User: The target is a bacterial TfoX N-terminal domain-containing protein: MTAKDFQRIALSLDGVEEGSHMGAVDFRVGGRIFATLASVKQGYGNLMLTPEVQAEFLAERPDLFLPIHGGWGKMGMTYIRLAEADEDSLRGALHSAWKLRMDKNKKSGKSAGRRAGKAAKSR
The starting minibinder is: MTFVEKANAATSILRDAAEAAKTEEEYKSVLKAAKKLHDEVDAQEDESDAMEDVYESLMMVFEFARESLYEWKKAN

Predicted structure:
């Protein structure tokens, strides 16, 4: 898969907006990043996972996933090797990162897209 | 200032330094400082949302500086 495939699949997910940081493309839901292309020149997509989901991915596809170094990896931040990914594996990985961010946004009082969250202000 | 507030301020300084860097020494200085800050953040063992934001912002700075140094070396 390519960086364009990563972007296409990320933007297909509900409530996702493309942004950038320091010249690198990122993907956000509820204003919070769940995936980036900041290491695309090394052949990686970046995924914001949990340690638990990262461990599952590493166990199933150690050829595809690796933890980001240090405390970043310990928190669940994970590289996906774009050259090793197929459509289904990349879609599954991006959906997992997106779902985890959606779930965390709900616990923090954030939702998919800040504009969508304003529509829920009945109280 | 709280640790989170200090770390965010330090990350902002490193972001500016990374964007302004023009020499191998300047990029290496940013990377070294970013790694040191990362180790300090990690030592807090703080799993709060605010600390997650610090980790994310710092990773952006580190990755930018590393990729910029890589491209600088190819051009020089």
């Amino acid at each position: 898969m390519t960086a364009k495939d990563f972007q296409r699949i990320a933007l297909s997910l509900d409530g996702v907006e493309e942004g950038s940081h320091m010249g690198a493309v990122d993907f956000r839901v509820g204003g919070r990043i769940f995936a980036t292309l900041a290491s695309v020149k090394q052949g990686y997509g970046n995924l914001m996972l949990t340690p638990e989901v990262q461990a599952e991915f590493l166990a199933e596809r150690p050829d595809l996933f690796l933890p980001i170094h240090g405390g970043w990896g310990k928190m669940g931040m994970t590289y996906i090797r774009l050259a090793e990914a197929d459509e289904d594996s990349l879609r599954g990985a991006l959906h997992s990162a997106w779902k985890l961010r959606m779930d965390k946004n709900k616990k923090s009082g954030k939702s998919a897209g800040r504009r969508a969250g304003k529509a829920a202000k009945s109280r | 200032m709280t640790f989170v507030e200090k770390a965010n301020a330090a990350t902002s300084i490193l972001r500016d330094a990374a964007e302004a860097a023009k020499t191998e020494e300047e990029y290496k200085s940013v990377l070294k400082a970013a790694k040191k800050l990362h180790d300090e953040v990690d030592a807090q063992e703080d799993e709060s949302d605010a600390m997650e934001d610090v980790y994310e912002s710092l990773m952006m700075v580190f990755e930018f500086a590393r990729e910029s140094l890589y491209e600088w070396k190819k051009a020089n």
How does it sit?

Expert: Mainly on its third helix. Binder Y55, L58, M59 and F62 gather around target W72, while V61 and F64 cover target M22. Binder E52, D53 and E56 face the target's basic patch of R32, R101 and K104. Every structure and binding outcome here is a computational prediction, not a measurement.

User: Would E to Q at position 52 be preferred over the start?

Expert: No, neither is predicted to bind better. Salt bridges to target R32, R101 and K104 give way to a hydrogen bond with K104, and packing against target M75 remains. The charge seems dispensable.

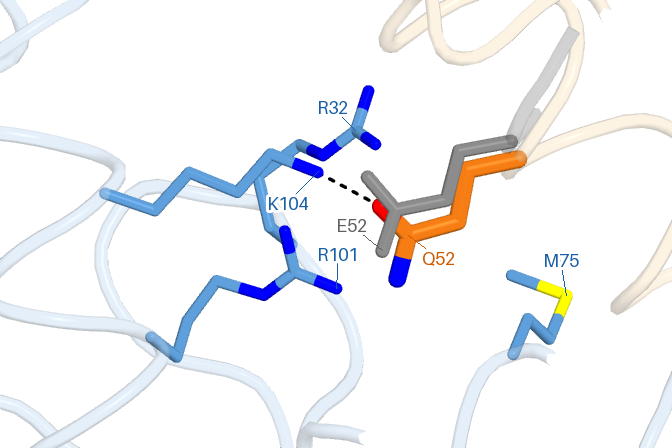
E to Q at position 52 (old side chain gray, new orange), with target R32, M75, R101 and K104 in blue. Dashes in these pictures mark polar contacts in a single prediction; the text counts only contacts that most of the models share.

User: Does combining E to D at position 52, L to F at 58 and E to I at 63 improve or worsen binding?

Expert: It greatly worsens predicted binding. The original residues meet the target's basic patch, W72, and S39 and N46, respectively. No reliable pose emerges, so the cause is unclear.

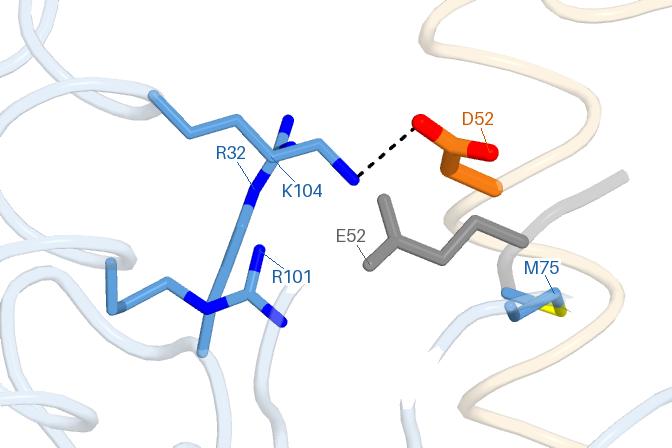
E to D at position 52, with target R32, M75, R101 and K104.

User: Is binding worse or better with D to Q at position 53, V to W at 61 and E to F at 71?

Expert: Far worse, as modelled, with no dependable placement. Losing salt bridges to target R32 and K41 could contribute, as could crowding target M22.

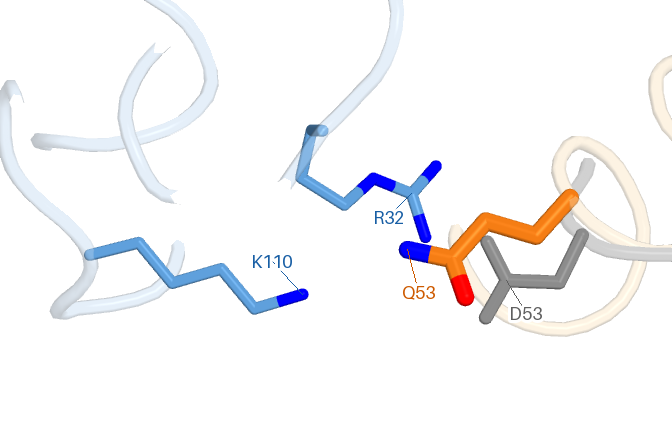
D to Q at position 53, overlaid on the earlier pose, with target R32 and K110.

User: Could R to E at position 66 give a tighter hold?

Expert: No, a looser hold is expected. The arginine hydrogen-bonds to target S39, but the variant's pose is too uncertain to show what glutamate does.

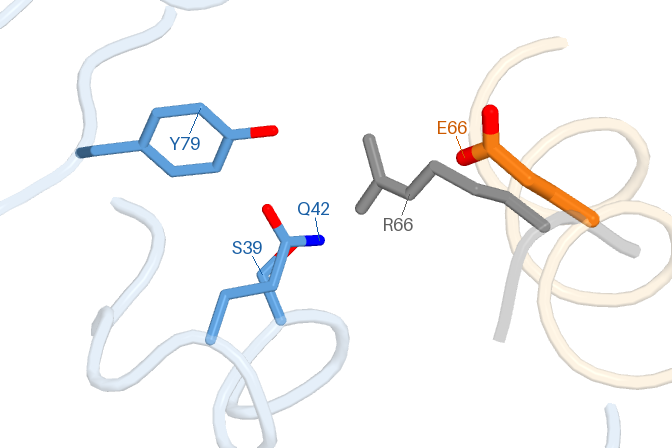
R to E at position 66, with target S39, Q42 and Y79.

User: Y to M at position 55 would impair recognition. True?

Expert: Not true; predicted recognition improves greatly, making this the best design so far. Methionine keeps tyrosine's contacts with target G71, W72 and M75. Binder D42 gains target G71, while E52 loses salt bridges. The contacts don't explain the gain, though a flexible, nonpolar chain may fit more easily than a ring.

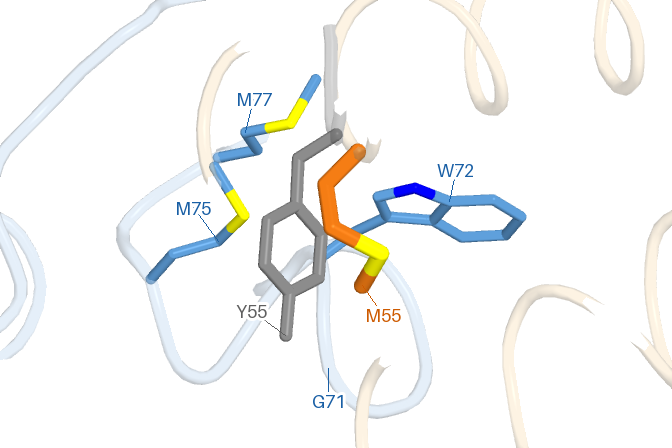
Y to M at position 55, with target G71, W72, M75 and M77.

User: Would adding E to L at position 63, R to E at 66 and E to S at 67 be preferred?

Expert: Yes, it is predicted to bind better and becomes the best design so far. The pose shifts. Binder L63 trades hydrogen bonds to target S39 and N46 for nonpolar contact with I68, keeping A38. Binder E66 bonds to target H69 and Y79 instead of S39 and Y79, while binder S67 gives up a bond to target Q42. Since E66 alone hurt earlier, its effect may depend on its neighbours.

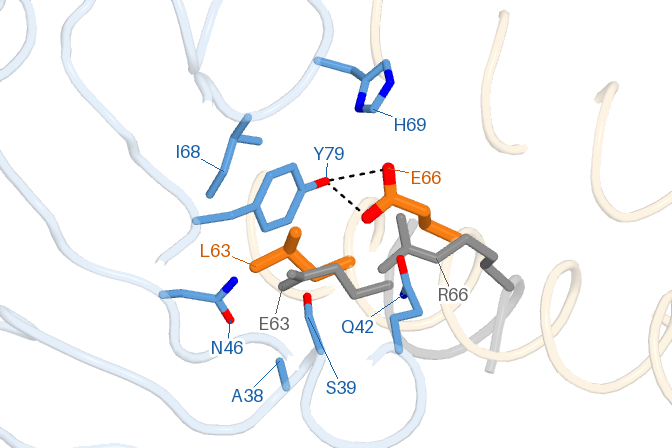
E to L at position 63 and R to E at 66, with target A38, I68, H69 and Y79.

User: On that design, does L to F at position 58 improve or worsen binding?

Expert: It sharply worsens computed binding. Both side chains rest against target W72, so contacts alone give no reason. The rigid ring may fit poorly there.

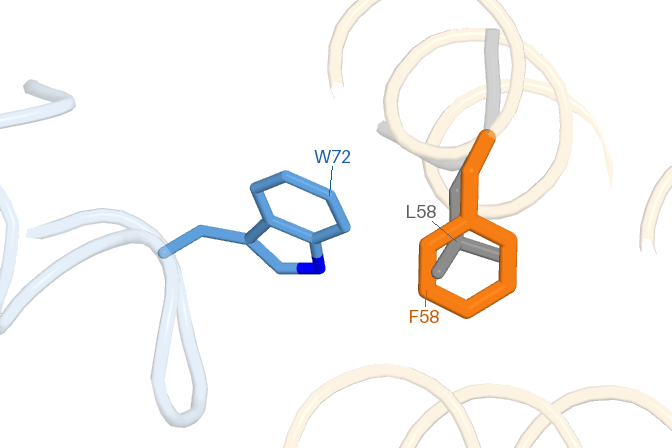
L to F at position 58, with target W72.

User: Is binding worse or better with A to Y at position 34?

Expert: Worse, by prediction. This second-helix alanine only grazes target W72, whereas tyrosine hydrogen-bonds to it and to the backbone of target G70. Perhaps the bulk costs more than those bonds repay.

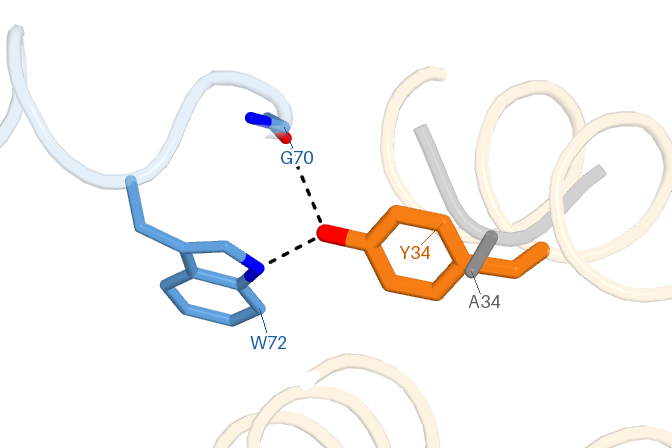
A to Y at position 34, with target G70 and W72.

User: Could D to N at position 42, F to V at 62 and Y to Q at 70 tighten the hold?

Expert: No, the modelled hold loosens. Position 42 loses a marginal touch on target M75, 62 keeps target W72 but loses H69, and 70 keeps target Q42 but loses K41. Reduced aromatic packing is a plausible cause, though this trial isolates no mutation.

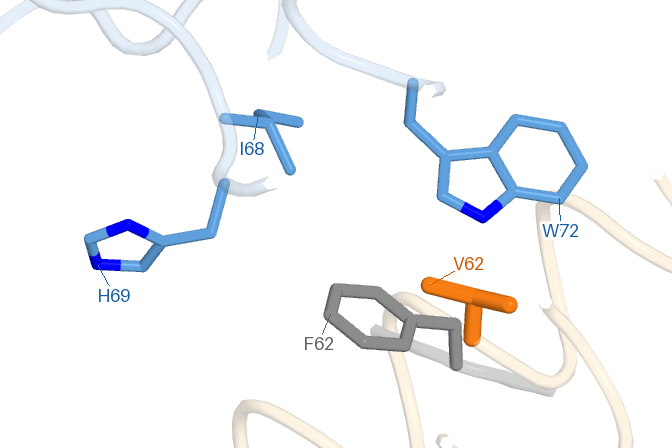
F to V at position 62, with target I68, H69 and W72.

User: D to P at position 53 would impair recognition. True?

Expert: Not true; predicted recognition stays steady. Salt bridges to target R32 and R115 become simple packing against R32. Proline may be tolerated because it lies near the start of the third helix.

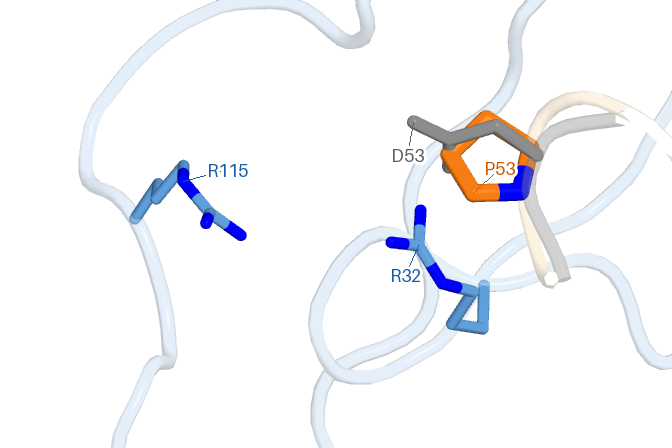
D to P at position 53, with target R32 and R115.

User: Would F to L at position 62, E to M at 66 and S to H at 67 be preferred?

Expert: No, the best design so far is expected to bind far better. Binder L62 loses target H69, and M66 replaces hydrogen bonds to target H69 and Y79 with packing against H69. Binder H67 bonds to target Q42, apparently without compensating.

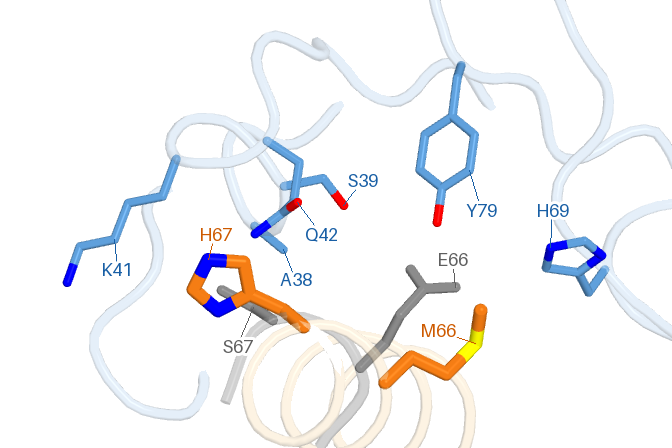
E to M at position 66 and S to H at 67, with target Q42, H69 and Y79.

User: Does E to W at position 71 improve or worsen binding?

Expert: It worsens predicted binding. Either residue lies against target K41, but an acid probably suits that lysine better than a large neutral ring.

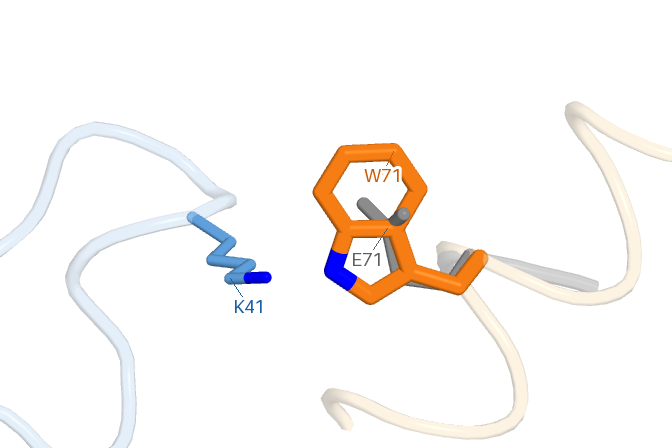
E to W at position 71, with target K41.

User: Is binding worse or better with D to A at position 16, D to G at 53 and Y to F at 70?

Expert: Neither; computed binding is about unchanged. Salt bridges from 16 to target R123 and from 53 to target R32 and R115 disappear. Binder F70 still meets target K41 and Q42, suggesting the hydroxyl is optional.

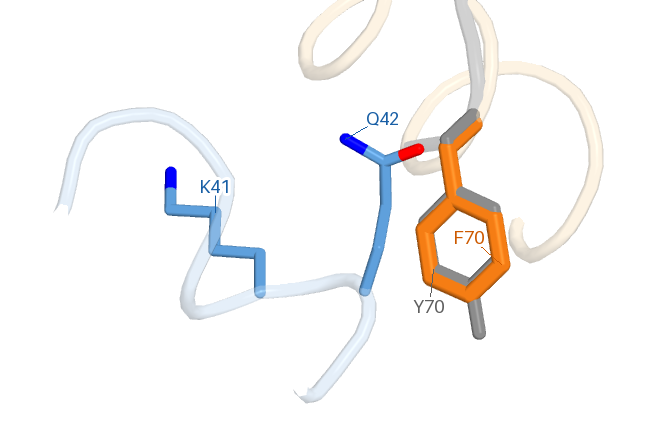
Y to F at position 70, with target K41 and Q42.

User: Could E to D at position 71 tighten the hold?

Expert: No, the predicted hold stays similar. The shorter acid keeps the charge and stays against target K41, adding a salt bridge without evident benefit.

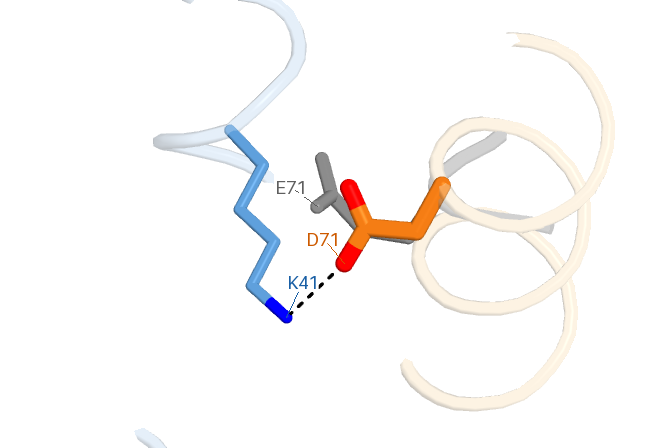
E to D at position 71, with target K41.

User: T to V at position 11, E to K at 19 and S to E at 67 would impair recognition. True?

Expert: Not true; modelled recognition holds steady. In the first helix, position 11 stays off the target and 19 stays against target M22. Binder E67 adds hydrogen bonds to the backbone of target V40, K41 and Q42, while binder D16 loses target R123.

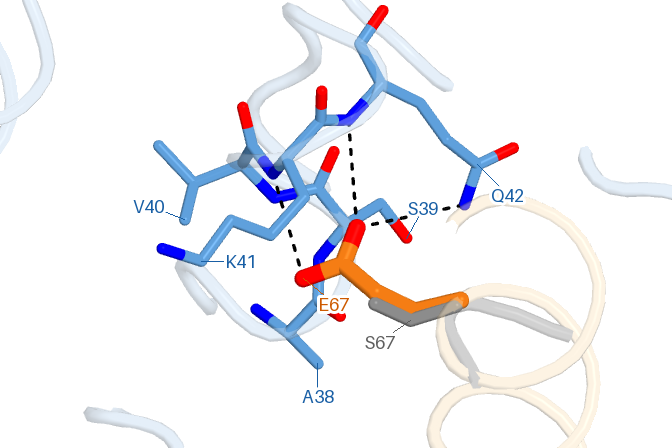
S to E at position 67, with target S39, V40, K41 and Q42.

User: Would D to A at position 53, E to V at 56 and L to D at 58 be preferred?

Expert: No, the best design so far has better predicted binding. Positions 53 and 56 lose their salt bridges, and 56 also loses its hydrogen bond to the backbone of target I33. Binder D58 bonds to target W72 but brings charge into a nonpolar cluster. Since other changes at 53 are tolerated, 56 and 58 are the likelier causes.

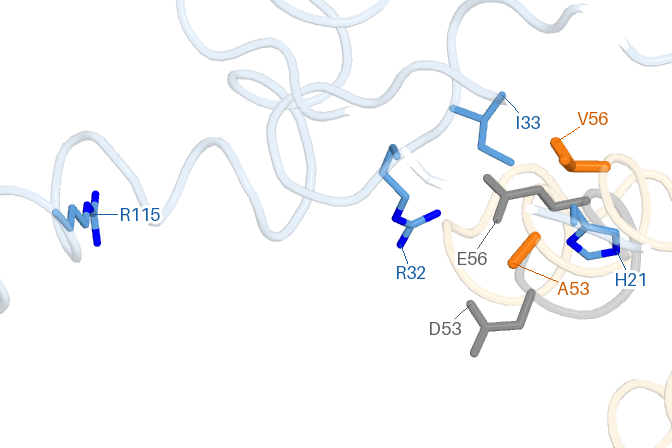
E to V at position 56 and D to A at 53, with target H21, R32, I33 and R115.

User: Which design comes out best overall?

Expert: The one carrying Y to M at position 55, E to L at 63, R to E at 66 and E to S at 67, predicted to bind far better than the start: MTFVEKANAATSILRDAAEAAKTEEEYKSVLKAAKKLHDEVDAQEDESDAMEDVMESLMMVFLFAESSLYEWKKAN

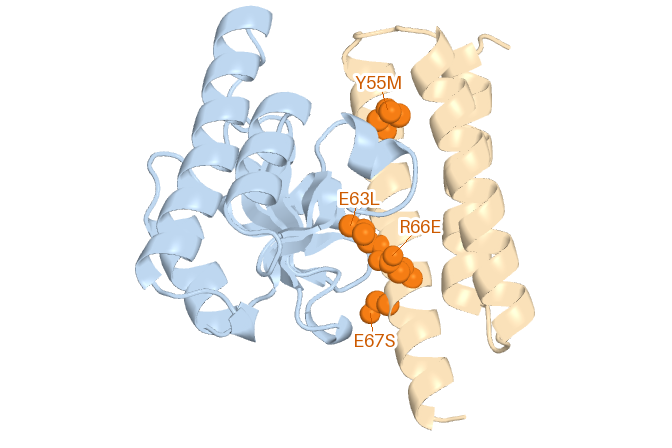
The final complex, target pale blue and binder pale orange, with side chains that differ from the start as orange spheres.

User: What does this target want from a binder?

Expert: The predictions favor a nonpolar helix face, with binder M55, L58, M59 and F62 against the target's W72 and M75 region, and V61 and F64 over target M22. The clearest single preferences are methionine over tyrosine at 55 and leucine over phenylalanine at 58. The binder's nonpolar L63, hydrogen-bonding E66 and small S67 are favored as a group.

At the edges, binder E56 pairs with target R32, and either acid at 71 suits target K41, while the charge at 52 or 53 appears negotiable. Avoid the aromatic replacements tried at 34, 58 and 71, and be wary of shrinking binder F62, although that evidence comes only from combined mutations.